# Reading an antibody interface on a BadM/Rrf2 family regulator

The surface this antibody Fv covers combines helices with a loop, offering nonpolar side chains, accessible backbone and negatively charged glutamates. It belongs to a BadM/Rrf2 family transcriptional regulator from Rhizobiaceae. Nothing here is measured: all structures and binding outcomes are computational predictions.

Target sequence: MEWTIHCCVTLAALPRSEFLSTRELAELYGLPKEYLSKAMQALSRARLLDKAMGPTGGYRLARPDSDINVLDIVEAIEGRAPLFTGTGLGRRSNERSDEGPDCPLNQVMMRADEAWRKVMREVTIKDLRLSAENKGQGS

Starting design: VH: EVQLVQSGAEVKKPGSSVKVSCKASGYTYPIDYIHWVRQAPGQGLEWIGHIFLQIAKTKYNQKFKDRATLTVDKSTSTAYMELSSLRSEDTAVYYCARMQLVSSSYGFDVWGQGTLVTVSS VL: DIQMTQSPSSVSASVGDRVTITCKASQSIGTDLAWYQQKPGKSPKLLIYKVGNLYSGVPSRFSDSGSGTDFTLTISSLQPEDFATYFCQQSYSLPLTFGGGTKVEIK

Backbone model:
Amino acid sequence: MEWTIHCCVTLAALPRSEFLSTRELAELYGLPKEYLSKAMQALSRARLLDKAMGPTGGYRLARPDSDINVLDIVEAIEGRAPLFTGTGLGRRSNERSDEGPDCPLNQVMMRADEAWRKVMREVTIKDLRLSAENKGQGS
Amino acid sequence: EVQLVQSGAEVKKPGSSVKVSCKASGYTYPIDYIHWVRQAPGQGLEWIGHIFLQIAKTKYNQKFKDRATLTVDKSTSTAYMELSSLRSEDTAVYYCARMQLVSSSYGFDVWGQGTLVTVSS
Amino acid sequence: DIQMTQSPSSVSASVGDRVTITCKASQSIGTDLAWYQQKPGKSPKLLIYKVGNLYSGVPSRFSDSGSGTDFTLTISSLQPEDFATYFCQQSYSLPLTFGGGTKVEIK
């Protein structure tokens, strides 16, 4: 997840004419290509990335970096399902709510999930890019 | 802070090649471009091409595509521009310049001191 | 290729004068424009990038404006160190291209 967000920030900083392939992004960060391949495809399916075909092709952001937030990236990779669904005290983790008990711990975890999503929705790729620029030349 | 130090002036004959070096000193962040630009006497600035330092990915002005070669040696933080089949019209000061991708996008914020290449018979 | 046309080619001015330099692009470049200052025998120095972004250490008397095809660099009160040649540069598409320059001279 973290490296996927870094890739998006890098793509956001590119001139309009520039694309980077999964291999080139992996080389840039010193990662195996496999770590990024599924993530880049998921972002493209979610229309967060444009893909250009051919030997000079690759990915770039499909929309302005001010229009893409961190939650968009997370949901494209992980889906929209809540991170927390129950305690699992001998119960199946995906047990349907119409038969499951109301657990106070579940209510806390659902509020935590919503708070977490709210934070991620408020941060754009532009915000992350500008924060990196403010930290200066040596990082 | 980053400085770009270029190799010294060169006098070349028509038909030969020149290779200009551009050594980065200080810290070079891995998301940087080195651009090559030339300035003929009494003329403006002309973009030759760029190289994305970390992965050595190049793009060229079509005018120079068949004659210019941009390379980088990451172990010495040195970029190179080679121009072949030199003509008298190639007489110019050649600059390398950094475009820092993360910090400012699209501005050349650090320039080398320039390398005069003179092509004469 | 995007042509960048600067005008005037030269300006004679006195210390304290307001100087305006114009740069026109042959097609829209949004705000993807930079301005450079170059003194004789020296490398260019970045003044302003992406219209409105003053580079670190550049005096506030330098400003620019514009979007699309028409751009202006303004020096609000010319200083002795400002006598130089000024270039605009588009960064919208490759090949990157520069204006022909404007020489600011002592009147």
């Amino acid at each position: 997840m973290e490296w996927t967000i870094h890739c998006c920030v890098t793509l956001a900083a590119l001139p309009r004419s520039e694309f980077l392939s999964t291999r080139e992004l992996a080389e840039l960060y010193g990662l195996p290509k496999e770590y990024l391949s599924k993530a880049m495809q998921a972002l493209s399916r979610a229309r967060l990335l444009d893909k250009a075909m051919g030997p000079t092709g690759g990915y770039r952001l499909a929309r302005p970096d001010s229009d893409i937030n961190v939650l968009d990236i997370v949901e494209a990779i992980e889906g929209r399902a809540p991170l927390f669904t129950g305690t699992g005290l001998g119960r199946r983790s995906n047990e349907r709510s119409d038969e499951g008990p109301d657990c106070p711990l579940n209510q806390v975890m659902m509020r935590a999930d919503e708070a977490w999503r709210k934070v991620m929705r408020e941060v754009t790729i532009k915000d992350l890019r500008l924060s990196a620029e403010n930290k200066g030349q040596g990082s | 802070e980053v400085q770009l130090v270029q190799s010294g002036a060169e006098v070349k004959k028509p038909g030969s090649s020149v290779k200009v070096s551009c050594k980065a000193s200080g810290y070079t962040y891995p998301i940087d471009y080195i651009h090559w630009v030339r300035q003929a006497p009494g003329q403006g600035l002309e973009w030759i091409g760029h190289i994305f330092l970390q992965i050595a990915k190049t793009k060229y002005n079509q005018k120079f595509k068949d004659r210019a070669t941009l390379t980088v040696d990451k172990s010495t933080s040195t970029a190179y521009m080679e121009l072949s089949s030199l003509r008298s019209e190639d007489t110019a000061v050649y600059y390398c310049a950094r475009m820092q991708l993360v910090s400012s996008s699209y501005g050349f914020d650090v320039w080398g001191q320039g390398t005069l290449v003179t092509v004469s018979s | 290729d995007i042509q960048m046309t600067q005008s005037p080619s030269s300006v004679s001015a006195s210390v304290g004068d307001r100087v305006t330099i114009t740069c026109k692009a042959s097609q829209s470049i949004g705000t993807d424009l930079a301005w450079y200052q170059q003194k004789p025998g020296k490398s260019p120095k970045l003044l302003i990038y992406k219209v409105g972004n003053l580079y670190s250490g550049v005096p506030s008397r330098f400003s620019d404006s514009g979007s699309g095809t028409d751009f202006t660099l303004t020096i609000s009160s010319l200083q002795p160190e400002d006598f130089a040649t000024y270039f605009c540069q588009q960064s919208y598409s490759l090949p990157l291209t520069f204006g022909g320059g404007t020489k600011v001279e002592i009147k």

Binder residues carry H: for the heavy chain or L: for the light chain, and unprefixed residues belong to the target. Numbering is sequential along each chain, not by an antibody scheme. Each variant is made from the parent, the best design so far.

## 1. H:p.Lys57Arg and H:p.Gln100Pro

Benchmarked against the parent, the variant with H:p.Lys57Arg and H:p.Gln100Pro ranks lower for predicted binding. In CDR-H2, H:Lys57 forms a salt bridge with Glu24 and a hydrogen bond to the Phe19 backbone. H:Gln100, in CDR-H3, has no stable target contact. The variant cannot be placed reliably, so its contacts are unknown. Proline restricts the backbone and may distort CDR-H3, but neither mutation is tested alone.

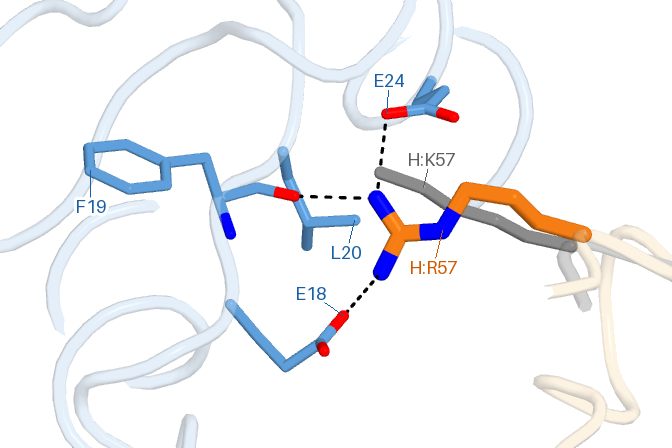
H:p.Lys57Arg near Glu18, Phe19 and Glu24, with the old side chain gray, the new one orange and target residues blue. Dashes in these pictures mark polar contacts in a single prediction; only those that persist from model to model count as bonds in the text.

## 2. H:p.Ile31Val and H:p.Lys59Asp

The predicted effect of H:p.Ile31Val with H:p.Lys59Asp on binding, judged against the parent, is about neutral. In CDR-H1, the shorter valine loses isoleucine's contact with Leu28. In CDR-H2, aspartate replaces a salt bridge to Glu18 with a nearby like charge, and H:Lys57 loses its salt bridge and hydrogen bond too. New packing may compensate: H:Tyr33 on Glu18, H:Tyr106 on Ala13 and L:Leu94 on Ser17. The parent stays.

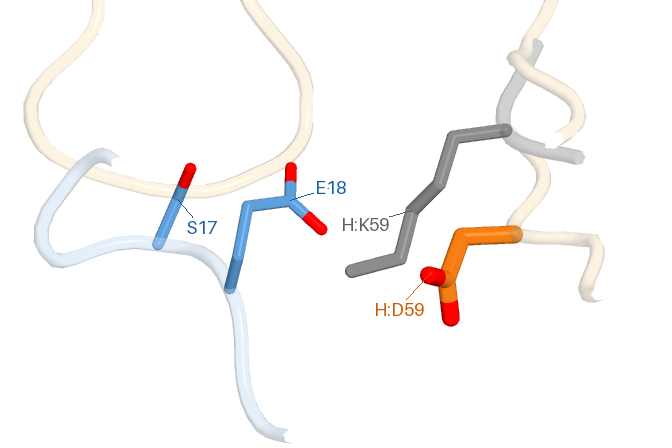
H:p.Lys59Asp beside target Ser17 and Glu18.

## 3. H:p.Ser103Arg and L:p.Asp32Trp

Relative to the parent, H:p.Ser103Arg and L:p.Asp32Trp make the Fv a poorer predicted binder. H:Ser103 in CDR-H3 only grazes Glu133 and Gln137, as L:Asp32 in CDR-L1 does Arg16. Both replacements are much bulkier and might not fit, though there is no dependable model of the complex to confirm this.

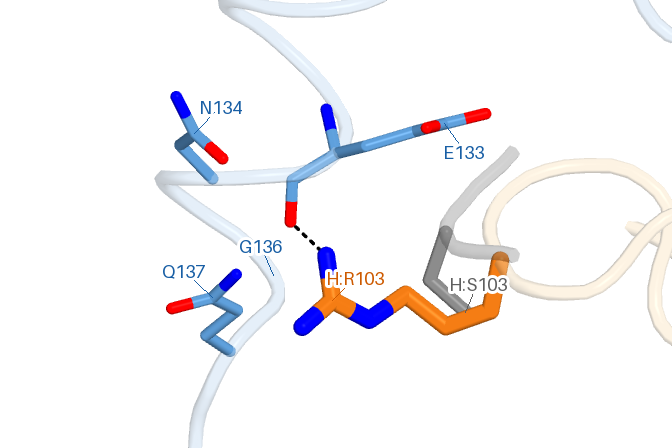
H:p.Ser103Arg with target Glu133, Asn134, Gly136 and Gln137.

## 4. H:p.His50Phe and H:p.Ile55Leu

For H:p.His50Phe with H:p.Ile55Leu, the direction of predicted binding is downward. Both sit in CDR-H2, where H:His50 brushes Glu18 and H:Ile55 rests against the helical residues Glu24, Glu27 and Leu28. The variant's placement is uncertain. Leucine's different branching may suit that helix less well, or the loss of histidine's polar ring may matter.

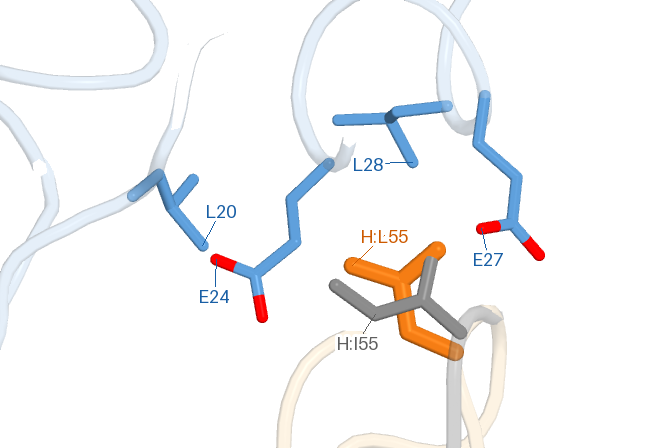
H:p.Ile55Leu with target Leu20, Glu24, Glu27 and Leu28.

## 5. H:p.Lys57Arg and H:p.Tyr106Glu

The short version for H:p.Lys57Arg with H:p.Tyr106Glu: likely no change in predicted binding. Arginine gives up the Phe19 hydrogen bond but forms salt bridges with Glu18 and Glu24. In CDR-H3, H:Tyr106 covers Leu14 and Pro15 and bonds to the Leu14 backbone. Glutamate keeps the Pro15 contact and bonds to the Arg16 backbone instead.

Elsewhere, H:Tyr33 meets Glu18, H:Met99 meets Pro15 and H:Lys59 bonds to the Thr56 backbone, while L:Tyr92 leaves Arg16. Gains and losses seem to cancel, and the parent is retained.

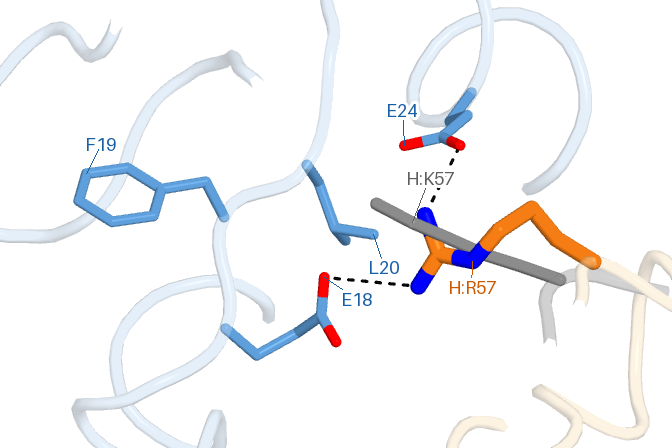
H:p.Lys57Arg among target Glu18, Phe19, Leu20 and Glu24.

## 6. H:p.Ile55Asn and H:p.Ser103Thr

When H:p.Ile55Asn and H:p.Ser103Thr are introduced into the parent, predicted binding declines sharply. Polar asparagine is a poor chemical substitute for isoleucine against Leu28 and the carbon stems of Glu24 and Glu27. Threonine merely adds a methyl group near Glu133. That makes H:Asn55 the likelier cause, an inference with no trustworthy structure behind it.

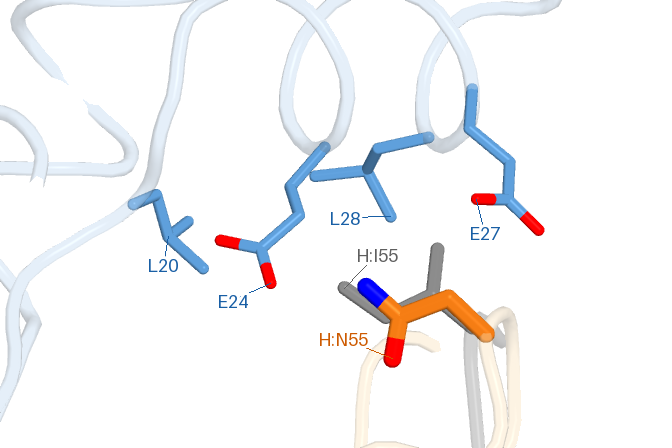
H:p.Ile55Asn, laid onto the parent's pose, with target Leu20, Glu24, Glu27 and Leu28.

## 7. H:p.Leu101Ala

Compared with the parent, the H:p.Leu101Ala variant ranks lower for computed binding. H:Leu101 reaches from CDR-H3 to Ala13 and Leu14, and with alanine no clear binding arrangement emerges. The shorter side chain probably removes nonpolar contact that this particular parent relies on.

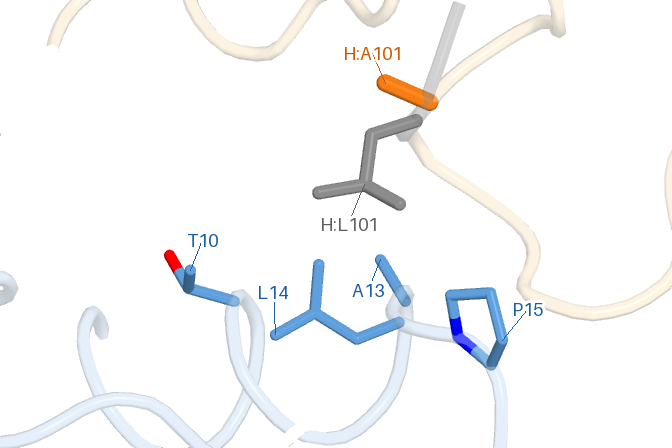
H:p.Leu101Ala with target Thr10, Ala13, Leu14 and Pro15.

## 8. H:p.Arg98Tyr

The effect of H:p.Arg98Tyr, judged against the parent, is a reduction in predicted binding. H:Arg98 makes no persistent target contact and the variant's position is unresolved, so contacts do not explain the result. Sitting at the base of CDR-H3, the arginine may support the loop's shape.

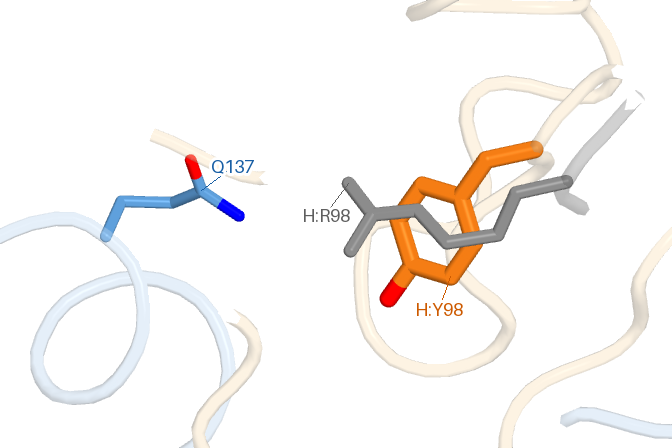
H:p.Arg98Tyr with target Gln137.

## 9. H:p.Val102Glu and H:p.Tyr106Phe

Relative to the parent, H:p.Val102Glu and H:p.Tyr106Phe are expected to give a poorer binder. In CDR-H3, H:Val102 lies against Ala132, so glutamate would bring charge to a nonpolar contact next to the acidic Glu133. Phenylalanine keeps the ring that covers Leu14 and Pro15 but lacks tyrosine's hydrogen-bonding hydroxyl. Either could contribute, and the modelled complex is too uncertain to separate them.

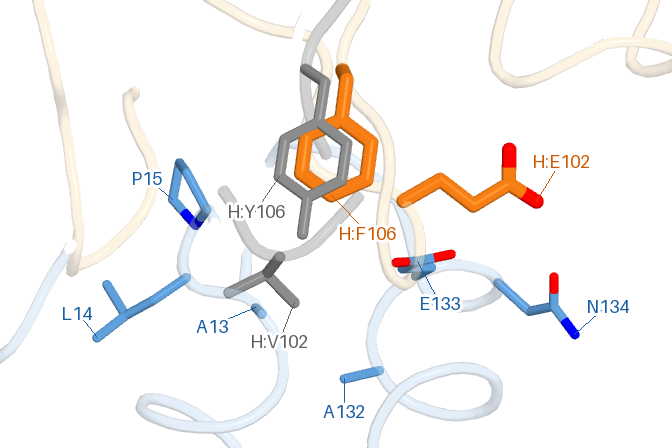
H:p.Tyr106Phe and H:p.Val102Glu, laid onto the parent's pose, with target Leu14, Pro15, Ala132 and Glu133.

## 10. H:p.Gln54Ile and H:p.Tyr106Val

With H:p.Gln54Ile and H:p.Tyr106Val, predicted binding moves steeply downward. In the parent, H:Gln54 of CDR-H2 leans on Leu28. The variant has no reliable pose, but branched isoleucine may strain that loop, and valine offers neither tyrosine's reach over Leu14 and Pro15 nor the polar tip that tyrosine and glutamate share. The starting design remains the parent.

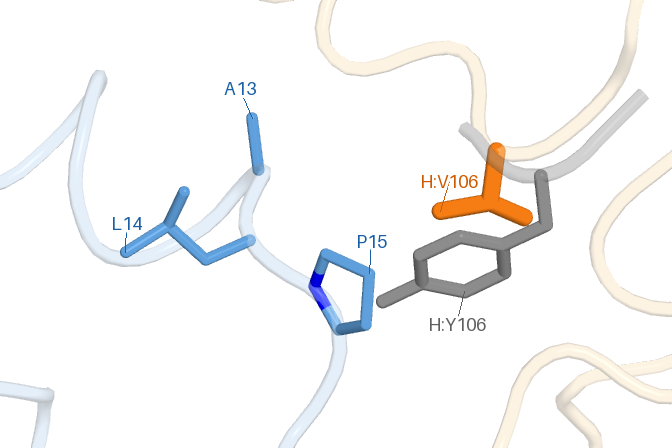
H:p.Tyr106Val with target Ala13, Leu14 and Pro15.

## 11. H:p.Ser104Gln

The short version for H:p.Ser104Gln: much better predicted binding. In CDR-H3, serine scarcely reaches Glu133, whereas glutamine hydrogen-bonds to the Ala12 backbone and lies against Arg129. Its longer, amide-tipped side chain appears to link helical segments that are distant in the target's sequence.

The surroundings adjust too: H:Ile31 meets Thr10, and H:Tyr33 and H:Lys59 pack against Glu18, while H:Leu101 leaves Leu14 and L:Tyr92 leaves Arg16. As the only mutation, H:p.Ser104Gln earns the credit, and this variant becomes the parent.

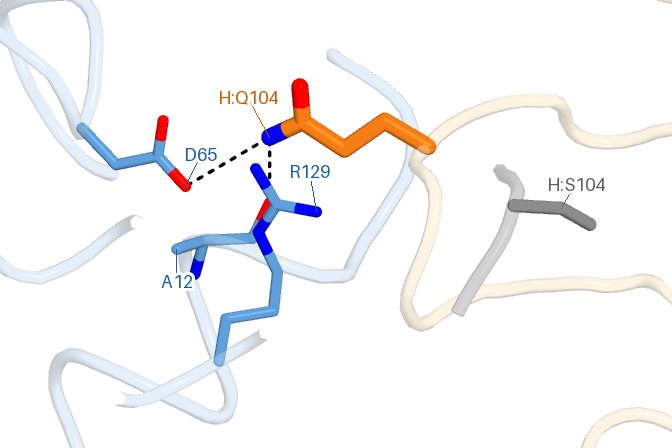
H:p.Ser104Gln with target Ala12, Asp65 and Arg129, the earlier binder laid onto the variant's pose.

## 12. H:p.Val102Ile and H:p.Ser103Thr

When H:p.Val102Ile and H:p.Ser103Thr enter the parent, predicted binding improves. In this parent, H:Val102 touches Arg129 and Glu133 and bonds to Arg129 through its own backbone. Isoleucine keeps all this and adds Ala132, while threonine turns serine's glancing contact with Glu133 into packing.

H:Gln104 gains a hydrogen bond to Arg129 and H:Tyr29 gains one to the Gly136 backbone, although H:Lys59 loses its packing against Glu18. The modest enlargements plausibly fill space along the helix. Their shares cannot be separated, and both are carried forward.

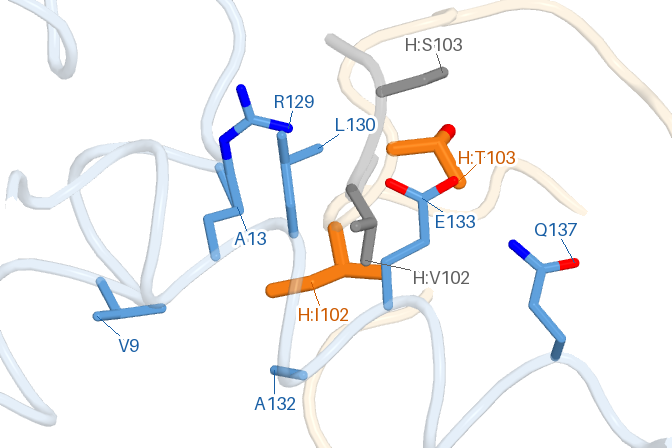
H:p.Val102Ile and H:p.Ser103Thr with target Arg129, Ala132, Glu133 and their neighbours.

## 13. H:p.Gln54Gly and H:p.Leu101Ala

Benchmarked against the parent, the variant with H:p.Gln54Gly and H:p.Leu101Ala ranks higher for predicted binding. Glycine nearly abandons glutamine's contact with Leu28, and alanine touches Ala13 and Leu14 where leucine touches Ala13 and Pro15. Meanwhile, H:Tyr33 gains Leu14, and H:Phe52 gains Leu14 and Leu28.

Smaller side chains may let these aromatic rings settle closer. The same alanine is unfavorable alone in variant 7, so either its effect depends on the changed surroundings or glycine outweighs its cost. Both mutations join the parent.

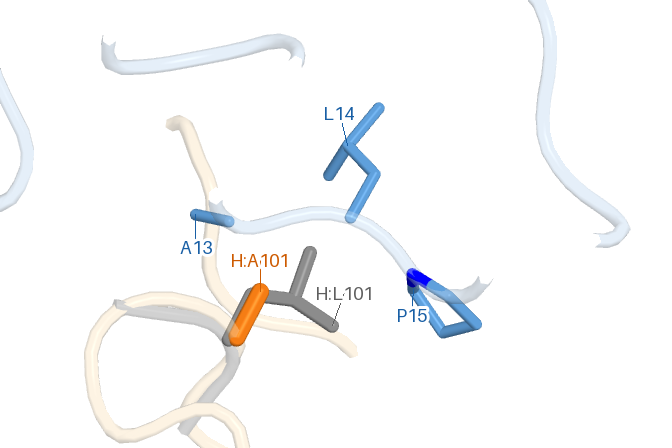
H:p.Leu101Ala beside target Ala13, Leu14 and Pro15.

## 14. H:p.Gly54Phe and H:p.Thr103Gln

The effect of H:p.Gly54Phe with H:p.Thr103Gln, judged against the parent, is a large reduction in predicted binding. Phenylalanine packs against Leu28, which glycine only skims, and glutamine keeps threonine's contact with Glu133. However, H:Phe52 loses Leu28, H:Ala101 loses Ala13 and H:Lys59 stops packing against Glu18, even as H:Lys57 gains a salt bridge there. Added bulk at either site may displace better-fitting neighbours. Neither mutation is kept.

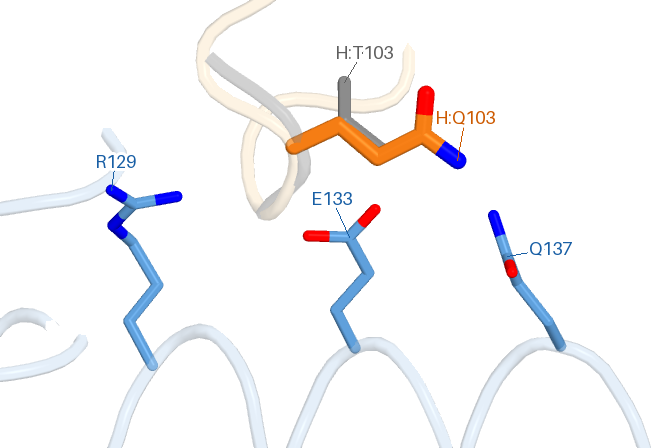
H:p.Thr103Gln with target Arg129, Glu133 and Gln137.

## The resulting design and what the target wants

Variant 13 is the best overall, with predicted binding far better than the start and a confidently modelled interface. It carries H:p.Gln54Gly, H:p.Leu101Ala, H:p.Val102Ile, H:p.Ser103Thr and H:p.Ser104Gln.

Final design: VH: EVQLVQSGAEVKKPGSSVKVSCKASGYTYPIDYIHWVRQAPGQGLEWIGHIFLGIAKTKYNQKFKDRATLTVDKSTSTAYMELSSLRSEDTAVYYCARMQAITQSYGFDVWGQGTLVTVSS VL: DIQMTQSPSSVSASVGDRVTITCKASQSIGTDLAWYQQKPGKSPKLLIYKVGNLYSGVPSRFSDSGSGTDFTLTISSLQPEDFATYFCQQSYSLPLTFGGGTKVEIK

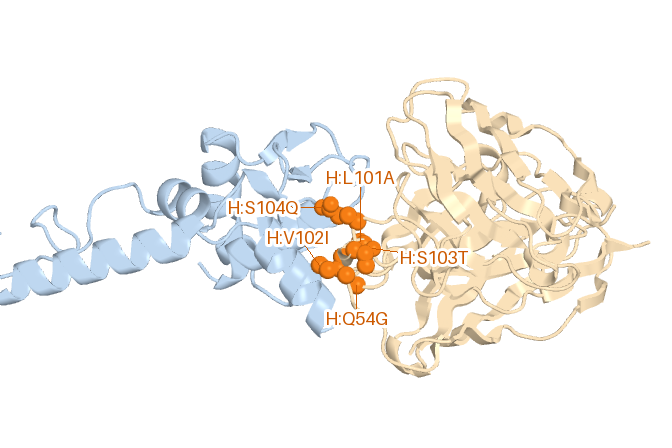
The whole final complex, with the target pale blue, the binder pale orange and side chains that differ from the start as orange spheres.

The predictions favor an interface carried by the heavy chain. The clearest preference is for a long, polar side chain at H:104, where glutamine ends up hydrogen-bonded to Asp65, Arg129 and the Ala12 backbone. Beside it, the branched H:Ile102 and H:Thr103 suit the helix bearing Arg129 and Glu133.

The nonpolar patch from Ala13 and Leu14 across to Leu28 favors aromatic and aliphatic cover from H:Tyr33, H:Phe52, H:Ile55 and H:Tyr106, with small residues paired at H:54 and H:101. H:Tyr106 also bonds to the target's backbone. Positive side chains at H:57 and H:59 complement Glu24 and Glu18, although variant 2 suggests that their salt bridges can be traded for other contacts.

The predictions argue against tyrosine at H:98 and against trimming H:101 alone in the starting design. More tentatively, because the evidence comes from paired mutations, they disfavor replacing H:Ile55, bulky nonpolar residues at H:54, proline at H:100, negative charge at H:102, long side chains at H:103 and purely nonpolar ones at H:106.